Biochemist: The target is replication protein RepA from a Candidatus Woesearchaeota archaeon, possibly just one domain: MPEMQTSMEAVRLNPLIPAYKEKFIKDIKKEDIKLAVSGIIVSKDNGKIVIDDTTGNIPVEIETELEMNKFVRVFGVLIPYDDGFEVQGHIIQDLSELDIEKYMKVKALLQ

The starting binder is a nanobody: EVQLVESGGGVVQPGGSLRLSCVASRITVSSSVMAWYRQTPGNQRDWLATITSSGGTNYADSVKGRFTVSRDNAKNTVYLQMNSLRPEDTALYYCRDGFRQYWGQGTLVTVSS

A model of the two together, with the target as the first chain:
């Protein structure tokens, strides 16, 4: 028997519990807590990166081996400040091998 | 279809300057993240400089202070101003659109001592 049949309940729980909300940087609000943002790494320094999704840029606190100019998705927690936002990053994915134009188009449709 | 056309390469003496151009069609450079890379035979392409949609710039340590990326939105063109050129800057230079994953055809820069 495939392992998937013996873990049917686990499969159901995954689709029913969205943990992070995918956001364009321009649409981030103080009320956002867990979010995912996707963009190009445009700065990288000492445990912090900046990503740019063409709607804005946002600092992300995360350690990563990923290089400048990679297209990434970061999952994390929003840290609001009086003059902007930052993400405390938990997970970073290199999405540079995807059809980025299609990815961004699908993201826009789901907002 | 998207095209990126690099030009402005040539032969220059050490200490000289060149300005490279990257003319884009069917994309808007001011709405993307554009970057310059270079490649020597047998090696991977090395990132040099990035200009963002907001106009922010960043550079690799090897070229910081000598190279400047800029753009002219009216001409849909990205530039790389290269000053204080060294023999190790000899390479094929490419521009790239980070969101559409397109490469230009490249322009050759030779710095001859």
């Amino acid at each position: 028997m495939p392992e998937m049949q013996t873990s049917m309940e686990a499969v159901r729980l995954n689709p029913l519990i969205p943990a992070y909300k995918e956001k364009f940087i321009k649409d981030i609000k103080k009320e956002d807590i867990k979010l995912a943002v996707s963009g190009i790494i445009v700065s990288k320094d000492n445990g912090k990166i900046v990503i740019d999704d063409t709607t804005g840029n946002i600092p992300v606190e995360i350690e990563t081996e990923l290089e400048m100019n990679k297209f990434v998705r970061v999952f994390g927690v929003l840290i609001p400040y009086d003059d902007g936002f930052e993400v405390q990053g938990h997970i970073i994915q290199d999405l540079s091998e995807l059809d980025i134009e299609k990815y961004m188009k699908v993201k826009a449709l789901l907002q | 279809e998207v095209q990126l056309v690099e030009s402005g390469g040539g032969v220059v003496q050490p200490g000289g300057s060149l300005r490279l151009s990257c003319v884009a069609s069917r994309i808007t450079v001011s709405s993307s993240v554009m970057a310059w890379y270079r490649q020597t035979p047998g090696n991977q392409r090395d990132w040099l400089a990035t200009i963002t949609s907001s106009g922010g710039t960043n550079y690799a340590d090897s070229v910081k202070g000598r190279f400047t990326v800029s753009r002219d939105n009216a001409k849909n063109t990205v530039y790389l101003q290269m000053n204080s050129l060294r023999p190790e800057d000899t390479a094929l230079y490419y521009c790239r659109d980070g969101f559409r994953q397109y490469w230009g055809q490249g322009t050759l820069v030779t710095v001859s001592s």

How does it sit?

Structural biologist: Numbering each chain sequentially, V33 in CDR1 rests against target I40, V42 and D52. In CDR2, T52 also meets V42, while N58 hydrogen-bonds to its backbone. Framework W47 lies on target M68, and Y37 hydrogen-bonds to target N69. In CDR3, F99 contacts target I40, D53, T54, F71 and I100, R100 forms a salt bridge with target E101, and Q101 leans on target I100. Every structure and outcome here is computed, with no measurement behind it.

Biochemist: Would you expect T50V, T52V and F99M to loosen its hold?

Structural biologist: No, the predicted hold is about unchanged. Both CDR2 valines contact target V42, and V52 adds target D52. M99 keeps the phenylalanine's hydrophobic partners but loses target T54. The small gains and losses may cancel, and the starting design stays.

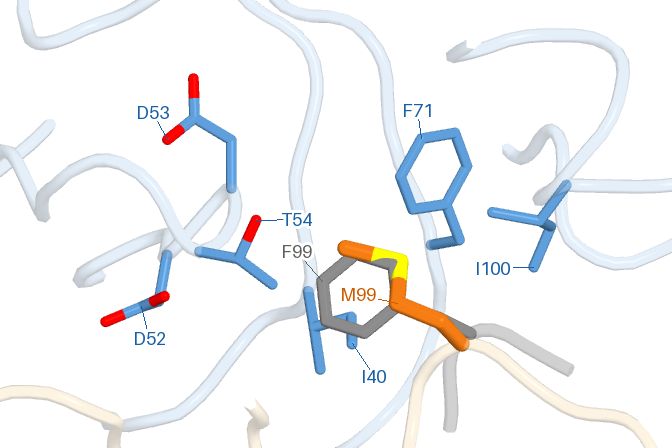
F99M, with the old side chain gray, the new one orange, and target residues including I40, F71 and I100 blue. Throughout, dashed lines are the polar contacts of just the one model drawn; only those that persist from model to model count as bonds in the text.

Biochemist: Say what T28I, S31E, T52Y and S54D do to the interaction.

Structural biologist: They loosen it sharply in the prediction, leaving no reliable pose. T52 sat against target V42, where tyrosine may be too large, but four simultaneous edits obscure the cause.

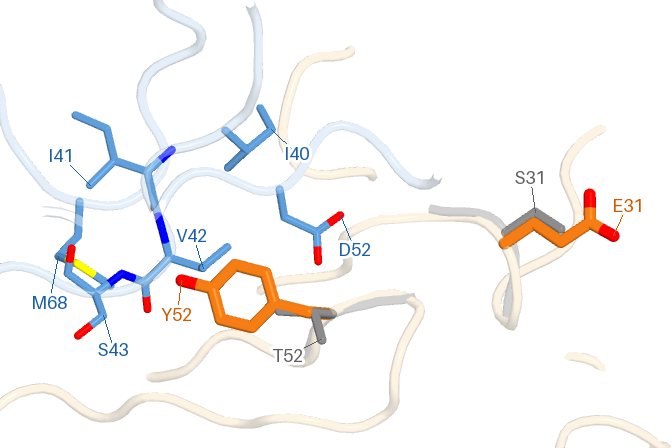
T52Y and S31E laid onto the earlier pose, near target I40, V42 and D52.

Biochemist: Give me a call on V33F: keep, cut or indifferent?

Structural biologist: Cut; predicted binding is far worse, and the binder cannot be placed reliably. Valine fitted among target I40, V42 and D52, a space probably too tight for a rigid ring.

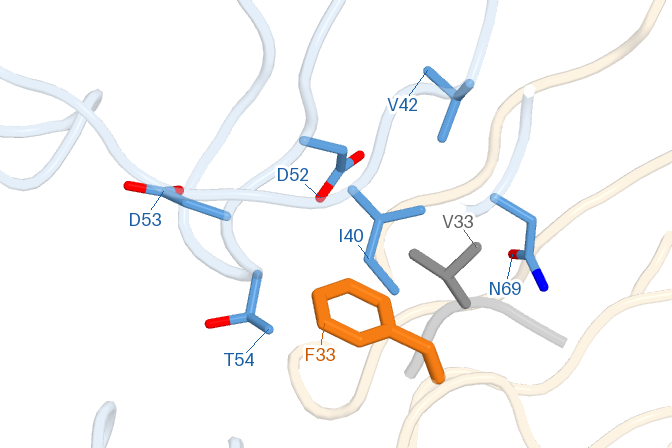
V33F with target I40, V42 and D52.

Biochemist: Should G98Y, in CDR3, weaken the hold?

Structural biologist: Yes, greatly, in the model, and the pose becomes uncertain. Glycine only grazed target I40 and I100. Tyrosine may simply exceed the room available.

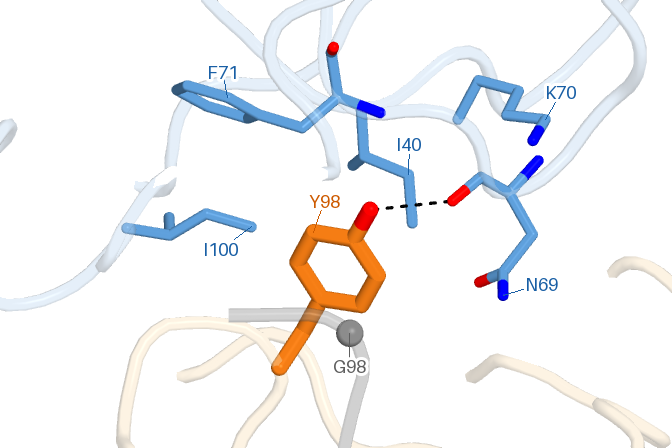
G98Y with target I40, N69 and I100.

Biochemist: What does V33I do?

Structural biologist: It tightens the predicted interaction. Isoleucine keeps target I40, V42 and D52 and also reaches T54, although binder F99 loses target D53. One extra carbon seems to fill space without phenylalanine's bulk. This becomes the best design so far.

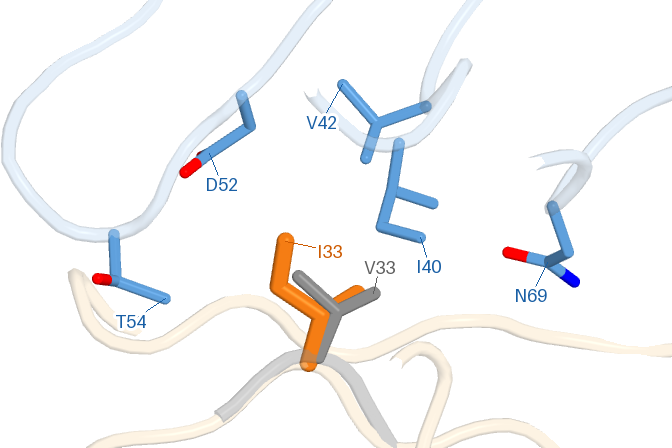
V33I with target I40, V42, D52 and T54.

Biochemist: Your call on S31L, S32T and S54D?

Structural biologist: Cut; predicted binding falls steeply, with no dependable pose. Binder S31 only brushed target T54, and the other two serines had no steady partner, so the old contacts don't explain it.

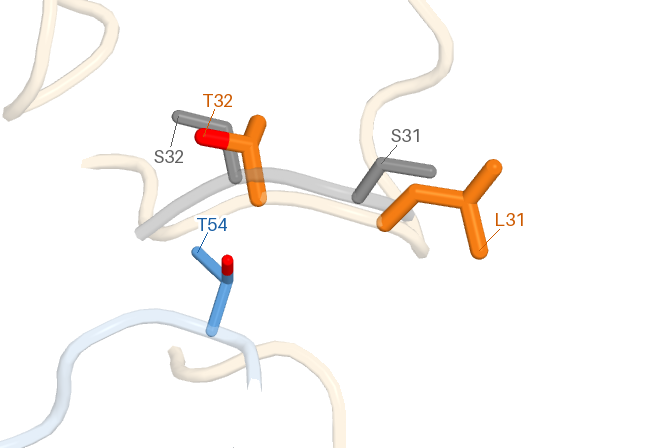
S31L and S32T with target T54.

Biochemist: Would you expect S31T, S53A and R100Y to loosen the hold?

Structural biologist: Yes, the predicted loss is large, and the pose is unresolved. Both serines were at the fringe of target T54. Tyrosine cannot replace arginine's salt bridge to target E101, which is a plausible but unisolated cause.

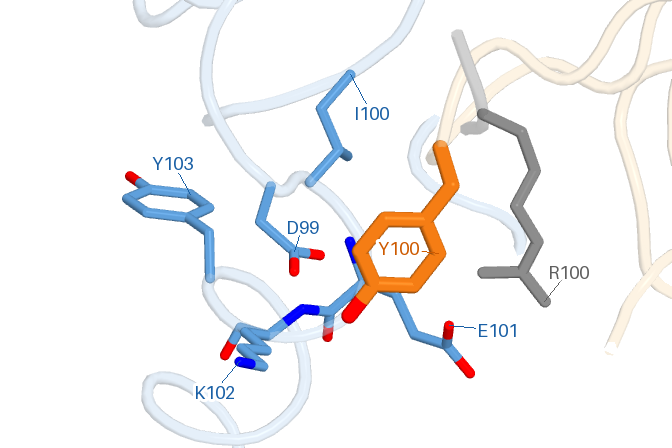
R100Y laid onto the earlier pose, near target I100 and E101.

Biochemist: Say what A35I, S53E and F99L do.

Structural biologist: They greatly loosen the modelled interaction, and the binder sits differently. L99 lies on target Y81, G84 and F85, away from phenylalanine's patch around I40. I35 meets target N57, and E53 comes near target D45, where like charges should repel.

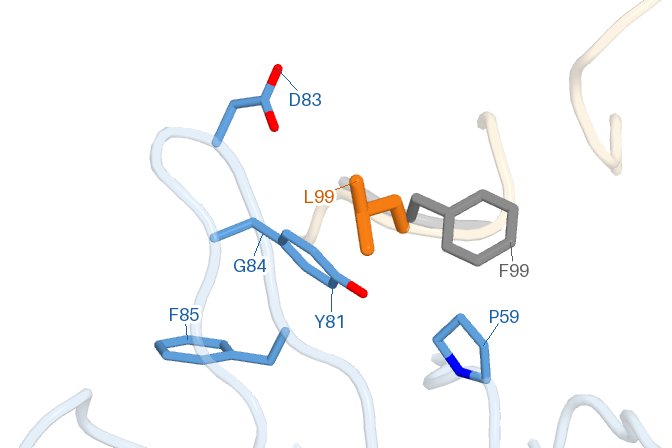
F99L, with the old binder laid onto the new pose, near target Y81, G84 and F85.

Biochemist: Keep, cut or indifferent on S53N, N58D, G98L and F99Y?

Structural biologist: Cut; predicted binding is much worse. L98 gains target I40 and N69, and N53 and Y99 add hydrogen bonds to the target backbone. D58 trades the bond to target V42 for contact with M68, and binder I33 loses target T54. These contacts don't explain so large a drop.

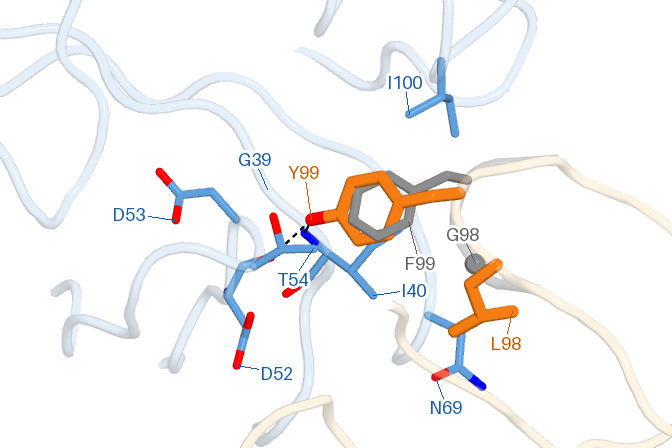
F99Y and G98L with target I40, D52, N69 and I100.

Biochemist: Would T52S, N58E and G98L weaken the hold?

Structural biologist: No, the predicted hold is far tighter. S52 stays against target V42, E58 swaps the backbone bond for contact with target S43 and M68, and L98 nestles against target I40 and N69. Binder S53 now hydrogen-bonds to target D52 and W47 reaches N69, while I33 loses V42 and F99 loses F71. Perhaps the smaller serine lets CDR2 settle while leucine fills a gap, but G98L was also in the previous mutant, so credit goes to the combination. All three enter the best design so far.

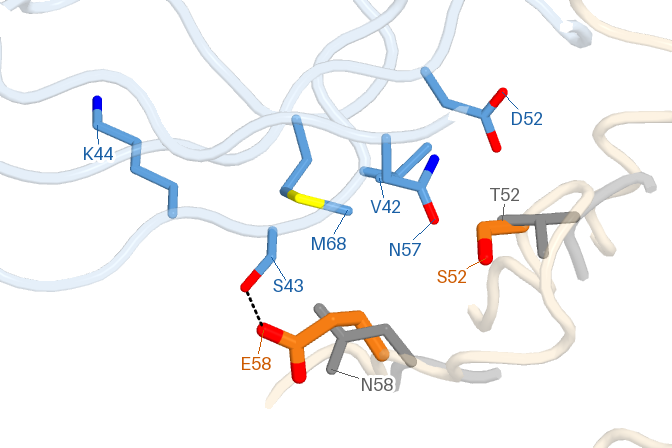
N58E and T52S with target V42, S43, D52 and M68.

Biochemist: What do I33D, S52N, F99E and R100Y do?

Structural biologist: They loosen it severely in the model, and no credible pose emerges. Two carboxylates replace hydrophobic side chains that covered target I40, and the salt bridge to target E101 is removed. Burying charge there is probably costly.

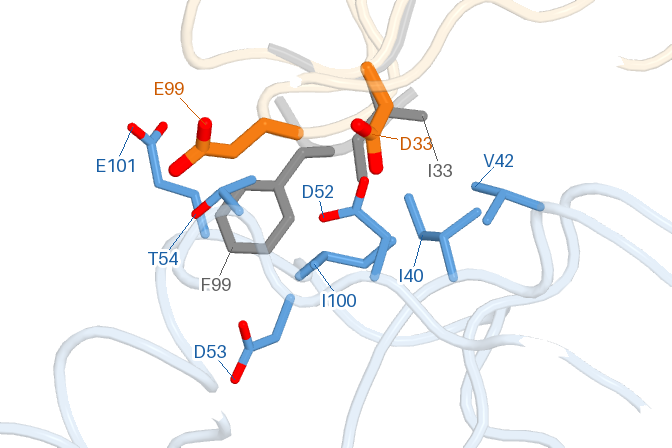
F99E and I33D laid onto the earlier pose, near target I40, D52 and I100.

Biochemist: Give me a call on S53E, E58F and R100L.

Structural biologist: Cut; predicted binding drops heavily, with placement uncertain. Glutamate puts an acid where serine bonded to target D52, and leucine cannot pair with target E101. Whether phenylalanine fits beside target S43 and M68 remains unknown.

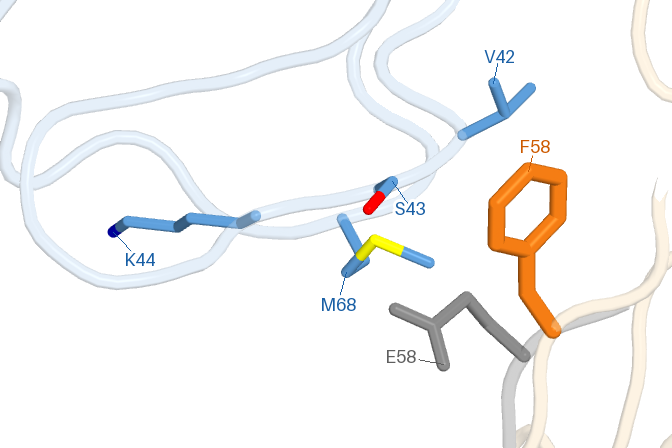
E58F with target S43 and M68.

Biochemist: Would you expect S52L, S53T and L98D to loosen the hold?

Structural biologist: Yes, substantially; the prediction finds no settled pose. Larger side chains may crowd the serines' places by target V42 and D52, and aspartate is a poor substitute for leucine against target I40.

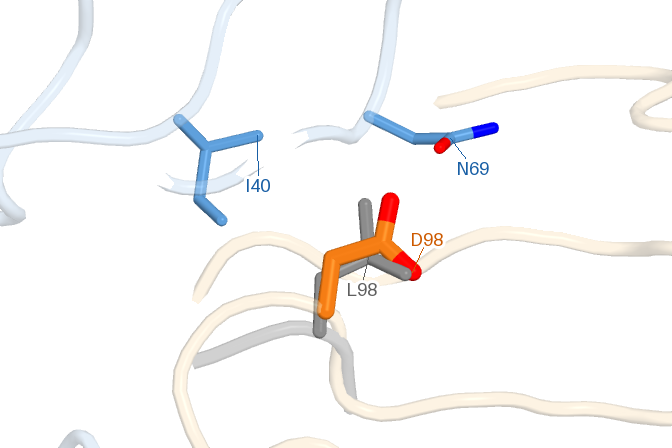
L98D with target I40 and N69.

Biochemist: Say what S54D does alone.

Structural biologist: It loosens the predicted interaction a great deal. In the best design so far, this CDR2 serine hydrogen-bonds to target N57. Aspartate loses that bond and only skims N57 and target D52, whose negative charge may repel it. That could also have hurt the earlier mutants carrying S54D.

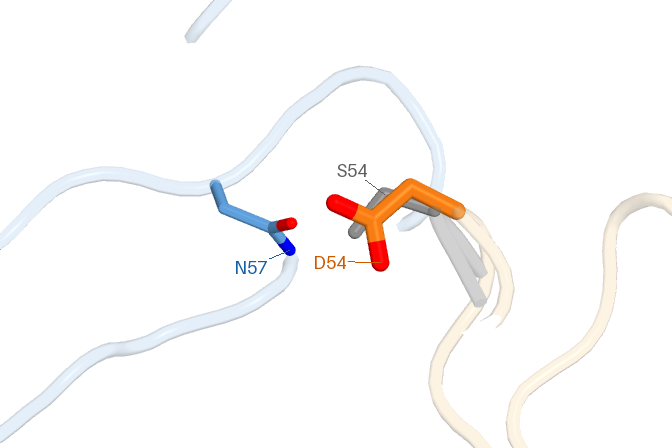
S54D with target N57.

Biochemist: Your call on T50I, L98F, F99Y and R100K?

Structural biologist: Cut; binding is predicted to be far weaker, without a trustworthy pose. Isoleucine lacks the hydroxyl for T50's hydrogen bond to target N69. A ring at binder position 98 may also crowd target I40, as suspected for tyrosine.

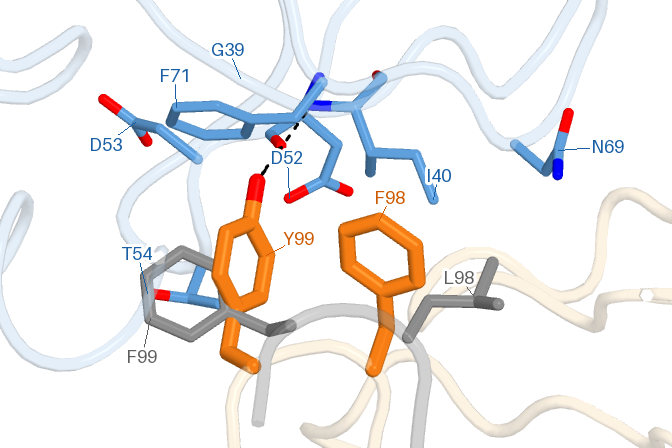
F99Y and L98F with target I40, T54, N69 and F71.

Biochemist: Should T50M, S53N and E58L weaken the hold?

Structural biologist: Yes, the computed hold is much weaker, and the pose is in doubt. The replaced residues bonded to target N69 and D52 and lay against S43 and M68. Disturbing all three CDR2 contacts may be too much.

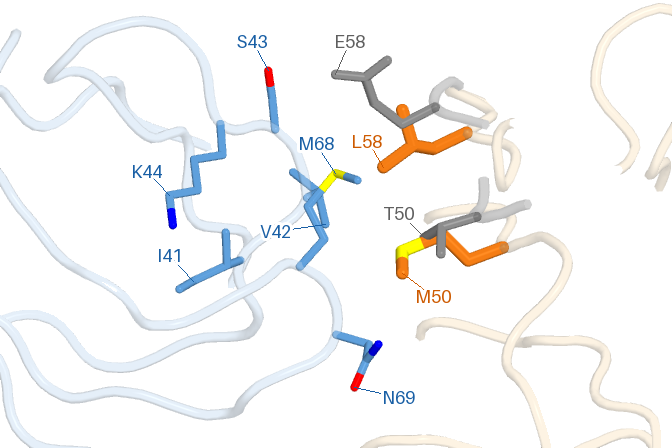
E58L and T50M with target S43, M68 and N69.

Biochemist: What do S31E, L98E and Q101E do?

Structural biologist: They loosen it drastically in the prediction, which cannot place the binder. Binder L98 covered target I40, and Q101 hydrogen-bonded to the backbone of target L98 and I100. Glutamate lacks glutamine's donor group, and three new acids probably suit this already acidic surface poorly.

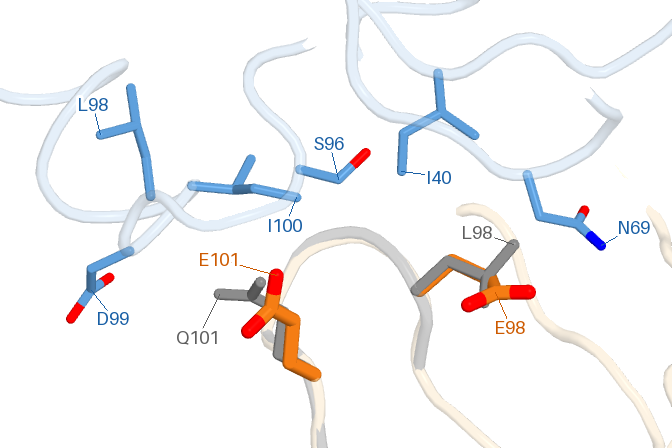
Q101E and L98E laid onto the earlier pose, near target I40, L98 and I100.

Biochemist: Keep, cut or indifferent on T28D, S32T, I33V and F99I?

Structural biologist: Keep; predicted binding improves. I99 retains target I40, T54, I100 and M104 and adds a backbone-to-backbone hydrogen bond with target E101. Binder Q101 gains a bond to the backbone of target S96. V33 gives up target T54 and regains V42, T32 grazes T54, and D28 has no steady partner. The compact isoleucine may let CDR3 lie closer, though no edit is isolated. All four carry forward.

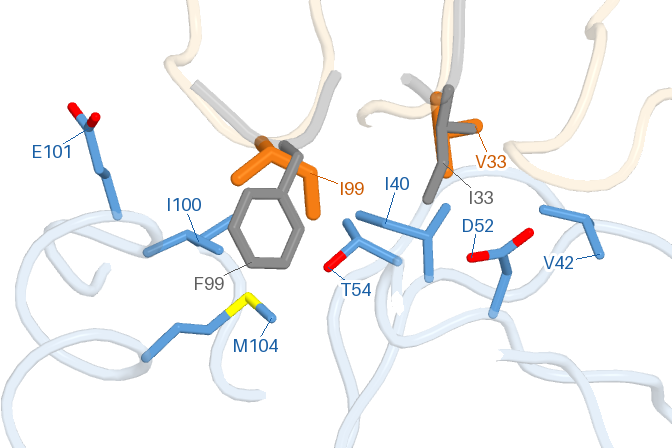
F99I and I33V with target I40, V42, I100, E101 and M104.

Biochemist: Would you expect T50N, S53L and R100K to loosen the hold?

Structural biologist: Yes, by a wide predicted margin. N50 still bonds to target N69, and K100 keeps the salt bridge. But L53 exchanges the hydrogen bonds to target D52 for contact with T54, while binder S54 loses its bond to N57 and I99 its backbone bond to E101. Losing that polar network is the likeliest explanation.

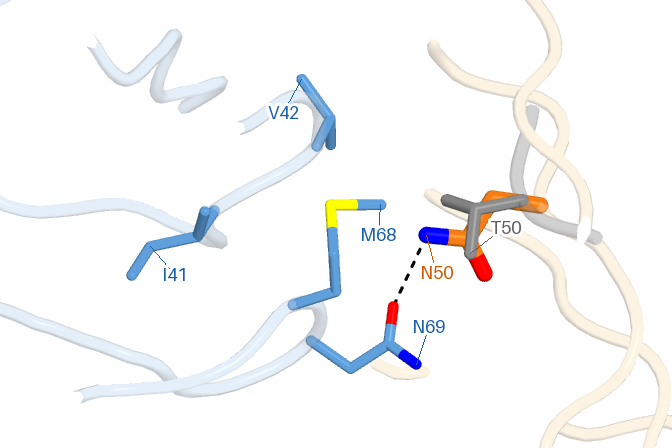
T50N with target V42, M68 and N69.

Biochemist: Which design is best overall?

Structural biologist: The one carrying T28D, S32T, T52S, N58E, G98L and F99I, with valine restored at position 33. It is predicted to bind far better than the start, with a confidently modelled interface. Its sequence: EVQLVESGGGVVQPGGSLRLSCVASRIDVSSTVMAWYRQTPGNQRDWLATISSSGGTEYADSVKGRFTVSRDNAKNTVYLQMNSLRPEDTALYYCRDLIRQYWGQGTLVTVSS

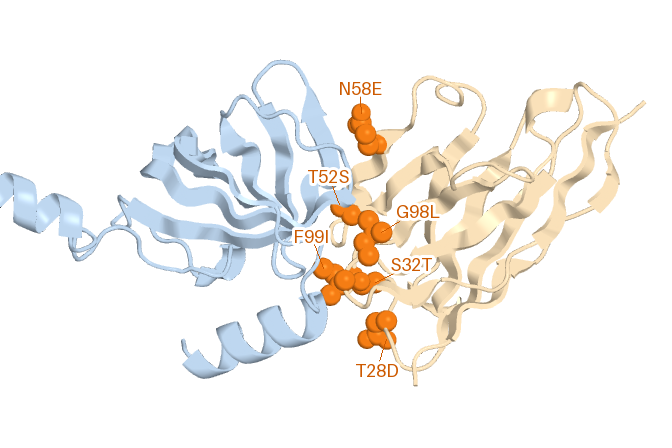
The final complex, with the target pale blue, the binder pale orange, and side chains that differ from the start as orange spheres.

Biochemist: So what does this target want from a binder?

Structural biologist: The predictions favor moderately sized hydrophobic side chains around target I40: valine or isoleucine at binder position 33, leucine at 98, and isoleucine or phenylalanine at 99, reaching target I100 and M104.

In CDR2 they favor small hydroxyl-bearing residues, with T50 bonding to target N69, S52 against V42, S53 bonding to D52 and S54 to N57. Binder W47 and E58 cover target M68. In CDR3, R100 supplies a positive charge for target E101, and Q101 bonds to the nearby target backbone. Many of these preferences rest on grouped edits.

The clearest things to avoid, each shown by a single edit, are phenylalanine at binder position 33, tyrosine at 98 and aspartate at 54. More tentatively, the predictions favor keeping acids off the hydrophobic patch and leaving S53 and R100 in place.